# Side-chain swaps in a minibinder against RimP

The target was the ribosome maturation factor RimP, from the Terrabacteria group.

Target sequence: MNRIDEIKALVVPALKKQGFEVEEVTWISKERTLQISVHNLQGETDLEACAKASECISDMLDENDLMLEGYTLEVCSPGAEREIQDIHSIQDESYVHVEFKEAMNHHQSLEGYLVPTQEGYELHYREKAVLKKVKLNEENIAFLRYAVKF

Starting minibinder: MKEYSIEELIKLGFRPTKKGYVNYVPSNIPANVDPDEVERELEKGLEKEEKRMSRRERRLYRRARRRFLRLLRRILRRRRR

Co-folded model of the target and the binder:
Amino acid sequence: MNRIDEIKALVVPALKKQGFEVEEVTWISKERTLQISVHNLQGETDLEACAKASECISDMLDENDLMLEGYTLEVCSPGAEREIQDIHSIQDESYVHVEFKEAMNHHQSLEGYLVPTQEGYELHYREKAVLKKVKLNEENIAFLRYAVKF
Amino acid sequence: MKEYSIEELIKLGFRPTKKGYVNYVPSNIPANVDPDEVERELEKGLEKEEKRMSRRERRLYRRARRRFLRLLRRILRRRRR
């Protein structure tokens, strides 16, 4: 069992008892940062809710010695740049970053609007002010996440 | 929607733990939060606390602070869209 799986096995049940659902757990090794996104099942996932969730998480990690060196725990609501595990869960237009298994339209990665259509999904992006579209599906996506448009 | 003071955002969203820091910025923060002002308030705190920190503690603090400010700025850009 890898460290992320050990962390999930510990914190997911504990957070569920506190009324939170864990969406993602990610380790960013260059930054020594553990990112955990949570959703408050009992109300808005506001600042105070996430402070409560983070306290639960940090106590659990400390009591079980899962983090041997200094680290940053980043607790967030789902959304800003979280990975999209299942493209079919997306029902509304969303701004995303995609990395392809093989280059599409001469790009290994793109940012743009993921648009649900009747036949699947399209990425709408601009290149030199021209709107372009590429089909997205499970067979051409290597990695998909939400993105913040700048 | 509740508006957060800068002091509340820092107090609840940038907190020490036994082994490091907790960073939290809600995705629904008010668009009127000024990230440069947040950075200035954190710098004030750093000056006072840094004298009490070891070199390792300072490095971890500065890393955590940078991550917090980066996350804050990224979320605020999304809110202003």

All structures and outcomes here were computed by prediction, and none was confirmed by experiment.

## 1. Tyrosine in place of Lys19

Tyrosine in place of Lys19, in a binder loop, lowered the predicted affinity. Neither this mutant nor its parent, the starting design, could be placed reliably on the target, so contacts offered no explanation.

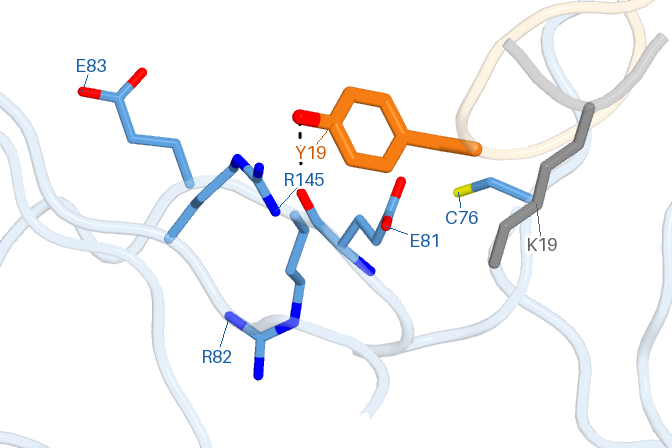
Tyrosine in place of Lys19, with the old binder overlaid on the new pose, the old side chain gray, the new one orange, and target residues including Glu81, Arg82 and Glu83 blue. In every panel, a dashed line is a polar contact in that particular model; the text goes by what most predictions agree on, which may be fewer bonds.

## 2. Lysine in place of Arg67

Lysine in place of Arg67, in the binder's third helix, left it binding less tightly in the model. The swap preserved the positive charge, but the binding mode remained too uncertain to interpret.

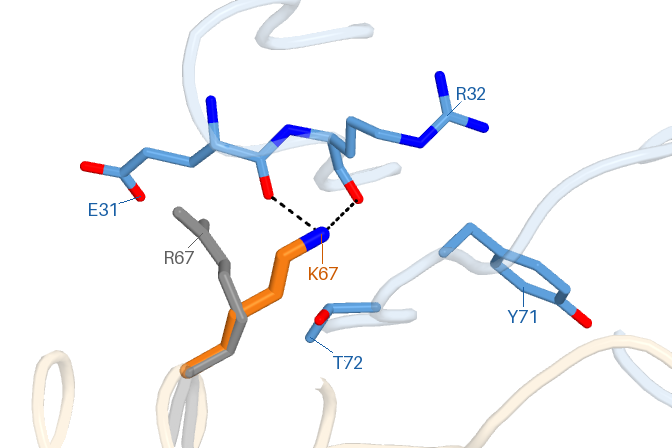
Lysine in place of Arg67, with the old binder overlaid on the new pose, shown with target Glu31, Arg32, Tyr71 and Thr72.

## 3. Lysine in place of Asn23

For predicted binding, lysine in place of Asn23, in the binder's second strand, was detrimental. Again no dependable complex emerged to suggest why, and the starting design remained the parent.

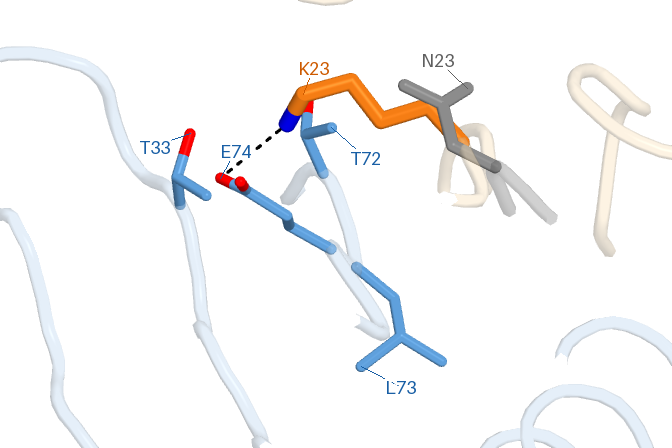
Lysine in place of Asn23, shown with target Thr72, Leu73 and Glu74.

## 4. Valine in place of Tyr24

With valine in place of Tyr24, also in the second strand, the binder's modelled hold tightened greatly. A well-defined complex now appeared, with Val24 nestled against Leu47, Cys50 and Ala51 of a target helix. Valine is compact, nonpolar and well suited to strands, and it probably fitted this hydrophobic patch better than the bulky ring. This mutant became the parent.

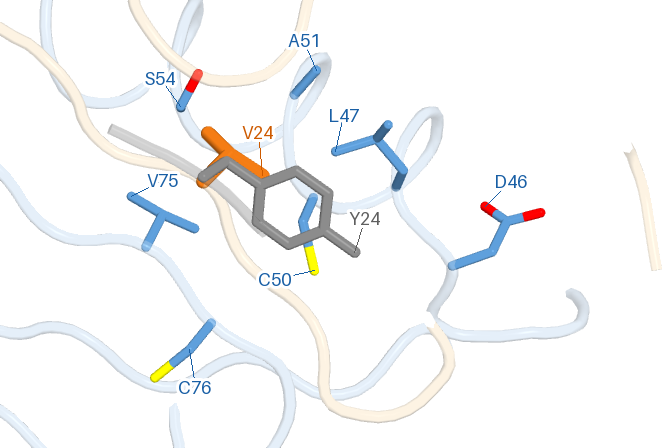
Valine in place of Tyr24, shown with target Leu47, Cys50 and Ala51.

## 5. Tryptophan in place of Val24

Tryptophan in place of Val24 was predicted to fall far behind the parent. Where valine had sat against target Leu47, Cys50 and Ala51, the mutant no longer docked convincingly at all. Hydrophobicity alone was evidently insufficient, and the large indole probably lacked room.

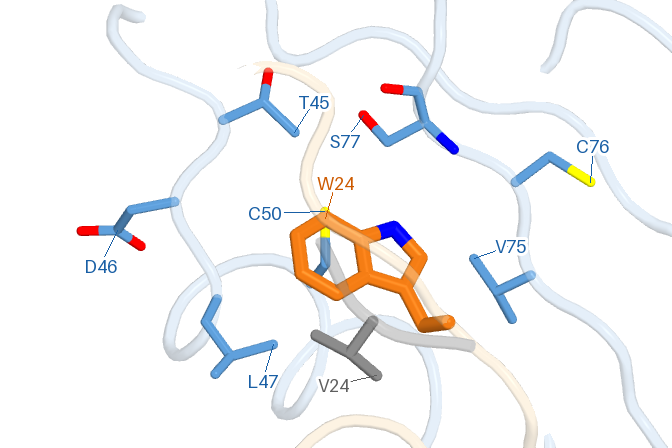
Tryptophan in place of Val24, shown with target Leu47, Cys50 and Val75.

## 6. Histidine in place of Arg67

Histidine in place of Arg67 sharply lowered the computed affinity. The arginine had rested against target Glu31 and Thr33 and formed salt bridges with Glu31 and Glu74. Histidine touched and hydrogen-bonded to Glu31 only, while binder Arg15 lost its packing against target Glu55. Shorter and mostly uncharged, histidine probably could not bridge these acidic groups.

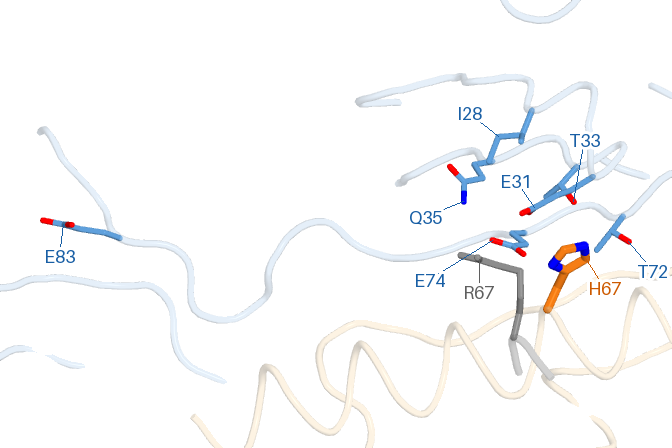
Histidine in place of Arg67, shown with target Glu31, Thr33 and Glu74.

## 7. Aspartate in place of Asn23

Aspartate in place of Asn23 left the binder holding about as tightly in the prediction. Both residues lay against target Glu74 and made backbone hydrogen bonds with Leu73 and Val75, pairing strand with strand. Aspartate brought a like charge near Glu74, while binder Leu60 gained contact with target Tyr71. Any repulsion was apparently small or offset. The parent kept its asparagine.

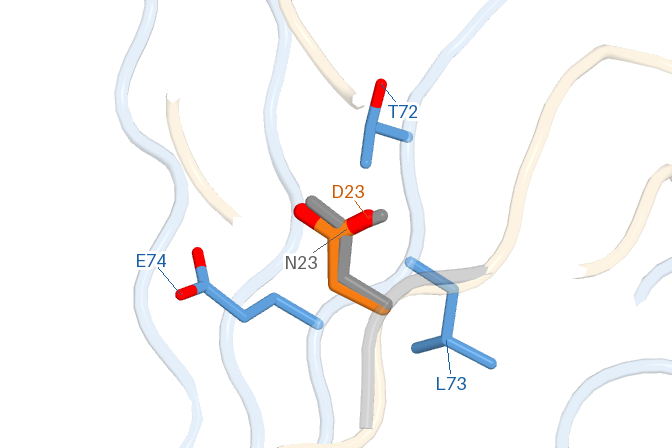
Aspartate in place of Asn23, shown with target Thr72, Leu73 and Glu74.

## 8. Proline in place of Ile29

As far as modelled binding went, proline in place of Ile29 was detrimental. Neither residue at this loop position touched the target consistently, but neighboring binder Asn28 lost its hydrogen bond to the backbone of target Thr45. Proline restricts backbone geometry and may have acted indirectly by reshaping the loop.

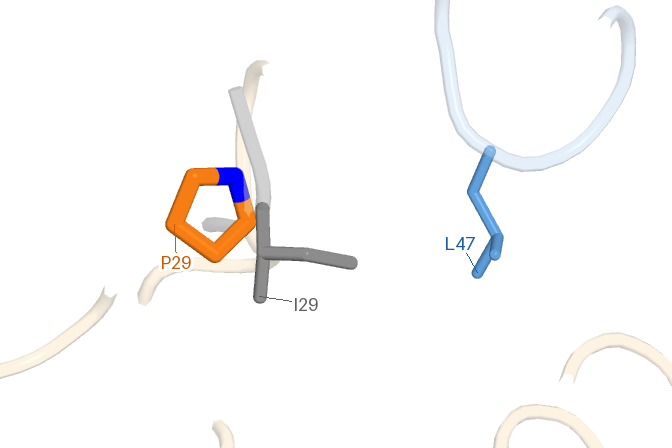
Proline in place of Ile29, shown with target Leu47.

## 9. Lysine in place of Asn28

With lysine in place of Asn28, the predicted hold was essentially unchanged. Asparagine had hydrogen-bonded to the backbone of target Thr45 and leaned on Asp46, whereas lysine formed a salt bridge with Glu44. The exchange seemed roughly even, and the swap was not kept.

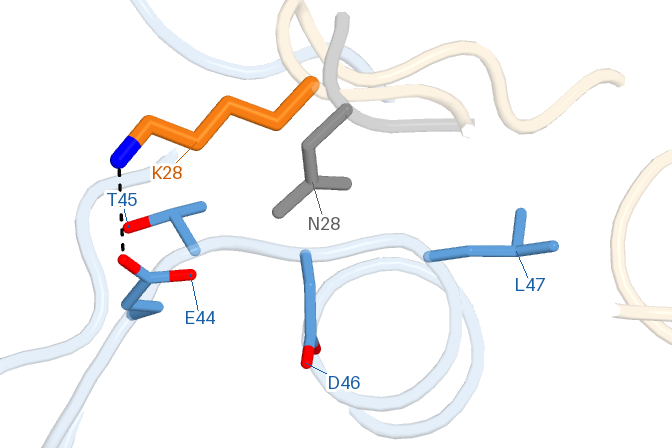
Lysine in place of Asn28, shown with target Glu44, Thr45 and Asp46.

## 10. Lysine in place of Arg74

Lysine in place of Arg74, in the binder's third helix, was expected to come out level with the parent. Neither side chain made lasting contact with the target, and binder Lys18 lost its packing against target Asp62 at no apparent cost. The parent was retained.

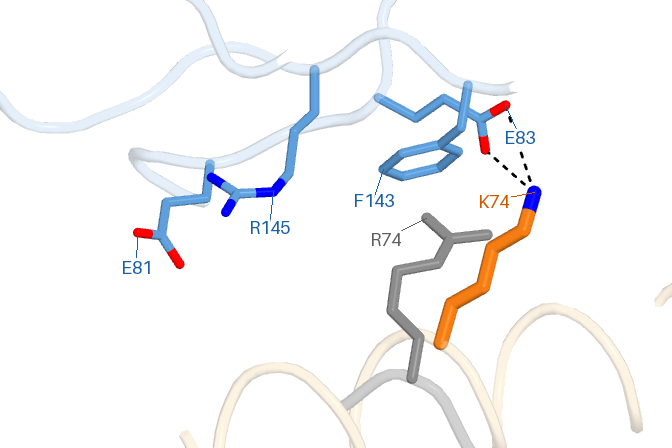
Lysine in place of Arg74, shown with target Glu81, Glu83, Phe143 and Arg145.

## 11. Isoleucine in place of Leu12

Isoleucine in place of Leu12, in the binder's first helix, reduced the predicted affinity. Leucine had reached target Leu47 and Ala51, but isoleucine reached only Leu47. Binder Arg15, Lys18 and Asn28 also lost contacts, although Leu60 gained one with target Tyr71. Branching closer to the backbone probably spoiled the fit and shifted the surrounding interface.

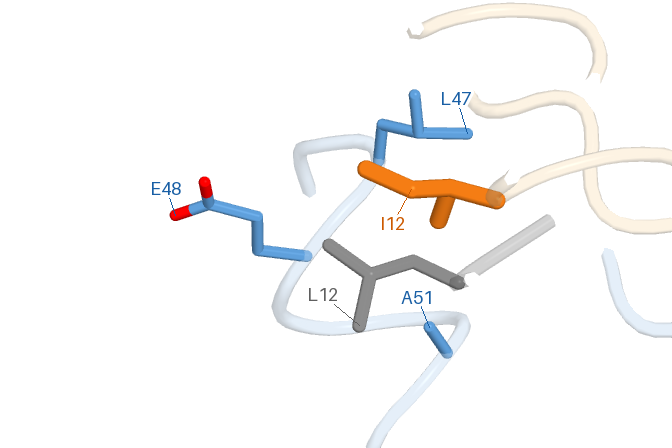
Isoleucine in place of Leu12, shown with target Leu47, Glu48 and Ala51.

## 12. Leucine in place of Tyr4

Leucine in place of Tyr4, in the binder's N-terminal loop, left computed binding about as tight as before. Tyrosine had covered target Leu47 and Glu48, and leucine kept only the Leu47 contact. Packing against Glu48 therefore seemed dispensable. Tyr4 stayed in the parent.

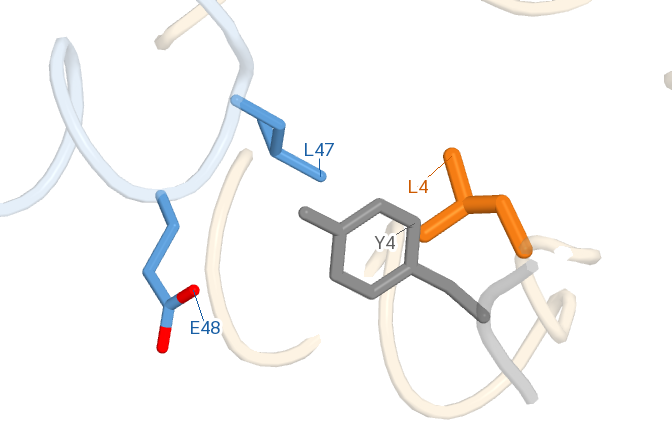
Leucine in place of Tyr4, shown with target Leu47 and Glu48.

## 13. Tryptophan in place of Asn23

For predicted binding, tryptophan in place of Asn23 was severely detrimental. It preserved the strand pairing and touched target Thr72 as well as Glu74. However, binder Val24 came away from target Leu47 and Ala51, and binder Ser27 lost a hydrogen bond to target Ser77. Binder Val25 and Ser27 found new contacts, suggesting that the ring had displaced the strand at the expense of Val24's packing.

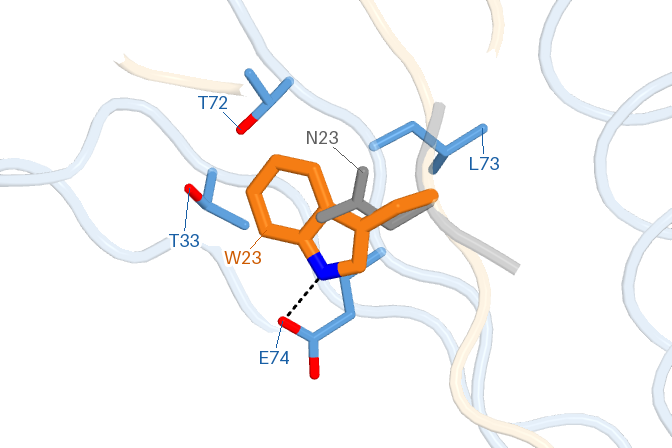
Tryptophan in place of Asn23, shown with target Thr72, Leu73 and Glu74.

## 14. Isoleucine in place of Asn23

With isoleucine in place of Asn23, the modelled hold tightened. Isoleucine kept the backbone bonds to target Leu73 and Val75 and, like tryptophan, added Thr72 to the Glu74 contact, but Val24 stayed seated. Elsewhere, binder Arg63 moved from target Glu31 to Arg32, and binder Arg79 met target Phe150. A moderately sized, strand-favoring side chain probably improved packing without crowding. This mutant became the parent.

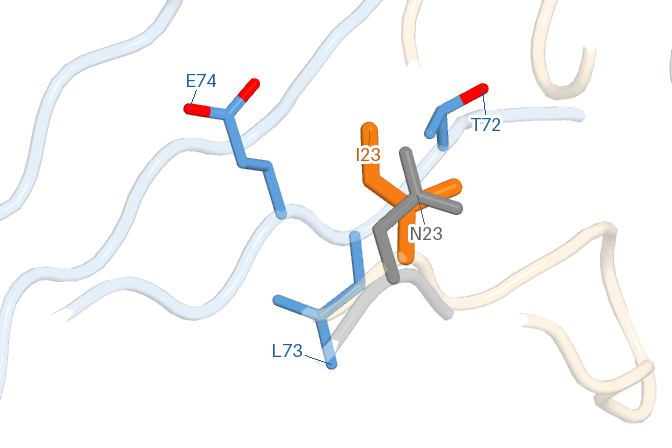
Isoleucine in place of Asn23, shown with target Thr72, Leu73 and Glu74.

## 15. Tyrosine in place of Lys19

Tyrosine in place of Lys19, now on a well-docked binder, was predicted to come out level with the parent. Lysine had hydrogen-bonded to the backbone of target Met67; tyrosine instead bonded to Asp65 and lay across Asp65, Met67 and Leu68. Both packed against target Tyr71 and shared a backbone hydrogen bond with it, while binder Arg78 lost touch with target Glu81 in the mutant. The swap was not kept, but its contrast with the first mutant showed that an outcome can depend on the parent.

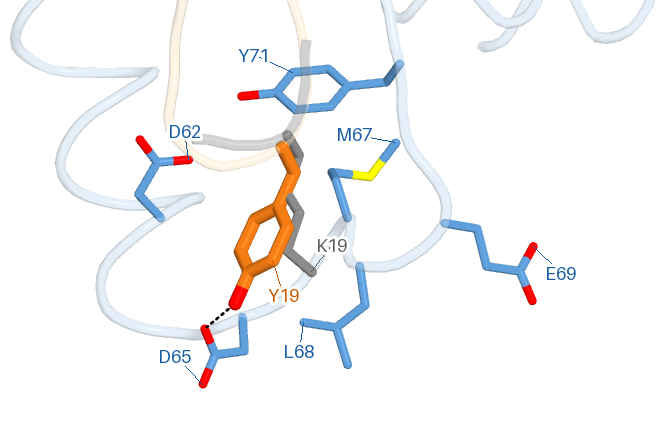
Tyrosine in place of Lys19, shown with target Asp65, Met67, Leu68 and Tyr71.

## 16. Arginine in place of Leu71

Arginine in place of Leu71, in the binder's third helix, raised the computed affinity. Leucine had merely rested against target Glu74, whereas arginine kept that packing and added a salt bridge. Binder Val25 also came to touch Glu74, and binder Arg78 left target Glu81. Complementing the acidic side chain was the likely source of the gain. This mutant became the parent.

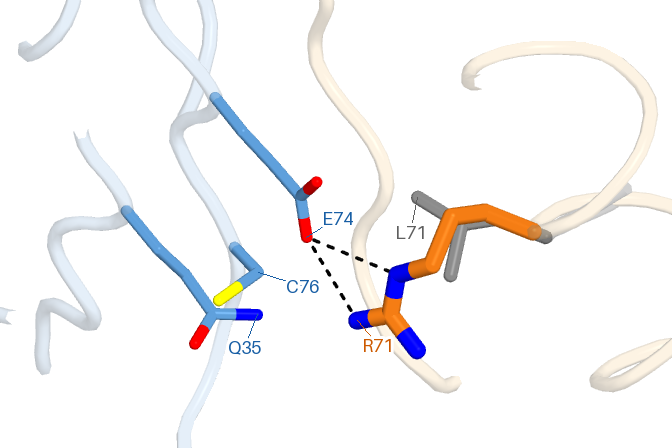
Arginine in place of Leu71, shown with target Gln35, Glu74 and Cys76.

## 17. Threonine in place of Val24

Threonine in place of Val24 left the binder less tightly bound in the prediction. It retained target Leu47 and Cys50 but lost Ala51. Threonine has nearly valine's shape, with a hydroxyl replacing a methyl group, so the loss suggested that this patch favored nonpolar character as well as small size.

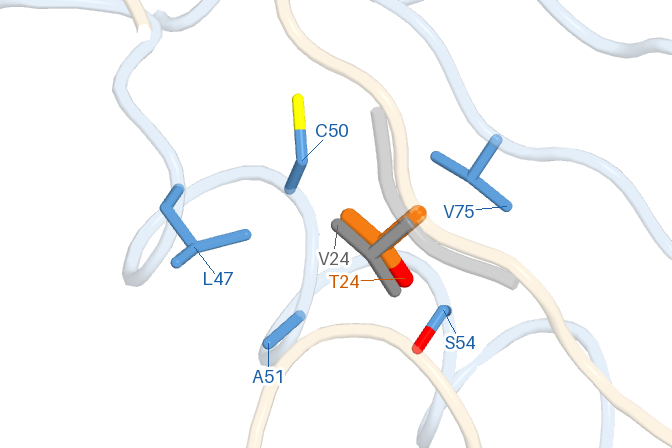
Threonine in place of Val24, shown with target Leu47, Cys50 and Ala51.

## 18. Tyrosine in place of Val24

As far as modelled binding went, tyrosine in place of Val24 was highly detrimental. The restored ring kept target Leu47 and Cys50, lost Ala51, reached Asp46, Val75 and Cys76, and hydrogen-bonded to the backbone of Thr45. Among other shifts, binder Arg15 gave up hydrogen bonds to target Ser58 and the Ser54 backbone, bonding to the Ala51 backbone instead. Despite its wider contacts, the ring probably forced the binder into a poorer fit.

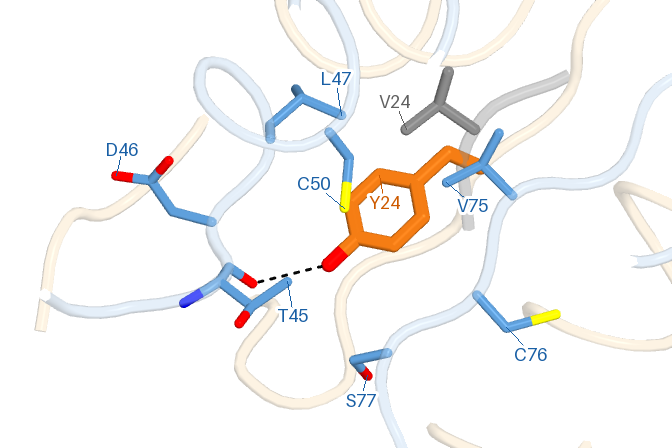
Tyrosine in place of Val24, shown with target Thr45, Asp46, Leu47, Cys50, Val75 and Cys76.

## 19. Lysine in place of Arg80

With lysine in place of Arg80, near the binder's C-terminus, the predicted hold was about the same. Neither residue engaged the target persistently, and the swap was not kept.

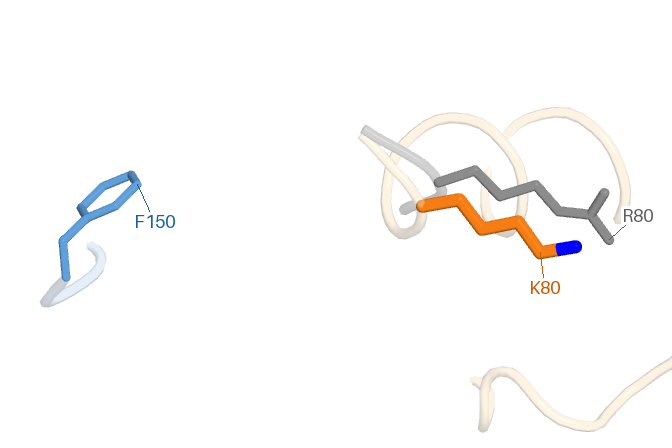
Lysine in place of Arg80, shown with target Phe150.

## The final design

The best design was mutant 16, which carried Ile23, Val24 and Arg71. It had a confidently modelled interface and was predicted to bind far better than the starting design.

Final sequence: MKEYSIEELIKLGFRPTKKGYVIVVPSNIPANVDPDEVERELEKGLEKEEKRMSRRERRLYRRARRRFLRRLRRILRRRRR

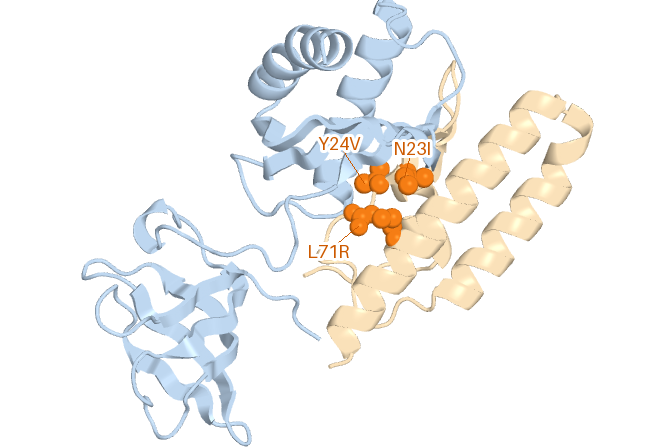
The final complex, with the target pale blue, the binder pale orange and the side chains that differ from the start as orange spheres.

## What the predictions favored

The predictions favored a binder strand paired through its backbone with target Leu73 and Val75. On that strand, position 24 needed a small nonpolar side chain against target Leu47, Cys50 and Ala51, supported by leucine at binder position 12. Position 23 did best with isoleucine, lying over target Thr72 and Glu74. From the binder's third helix, arginines at 67 and 71 supplied long, positive side chains for the acidic surface formed by target Glu31 and Glu74.

Binder positions 4, 19, 28, 74 and 80 tolerated the swaps tried once the complex was well defined. The choices to avoid were large aromatic rings at 23 or 24, polar threonine at 24, isoleucine at 12, proline at 29 and histidine at 67. Lysine at 23 or 67 also fared worse, though only in a binder whose placement was uncertain.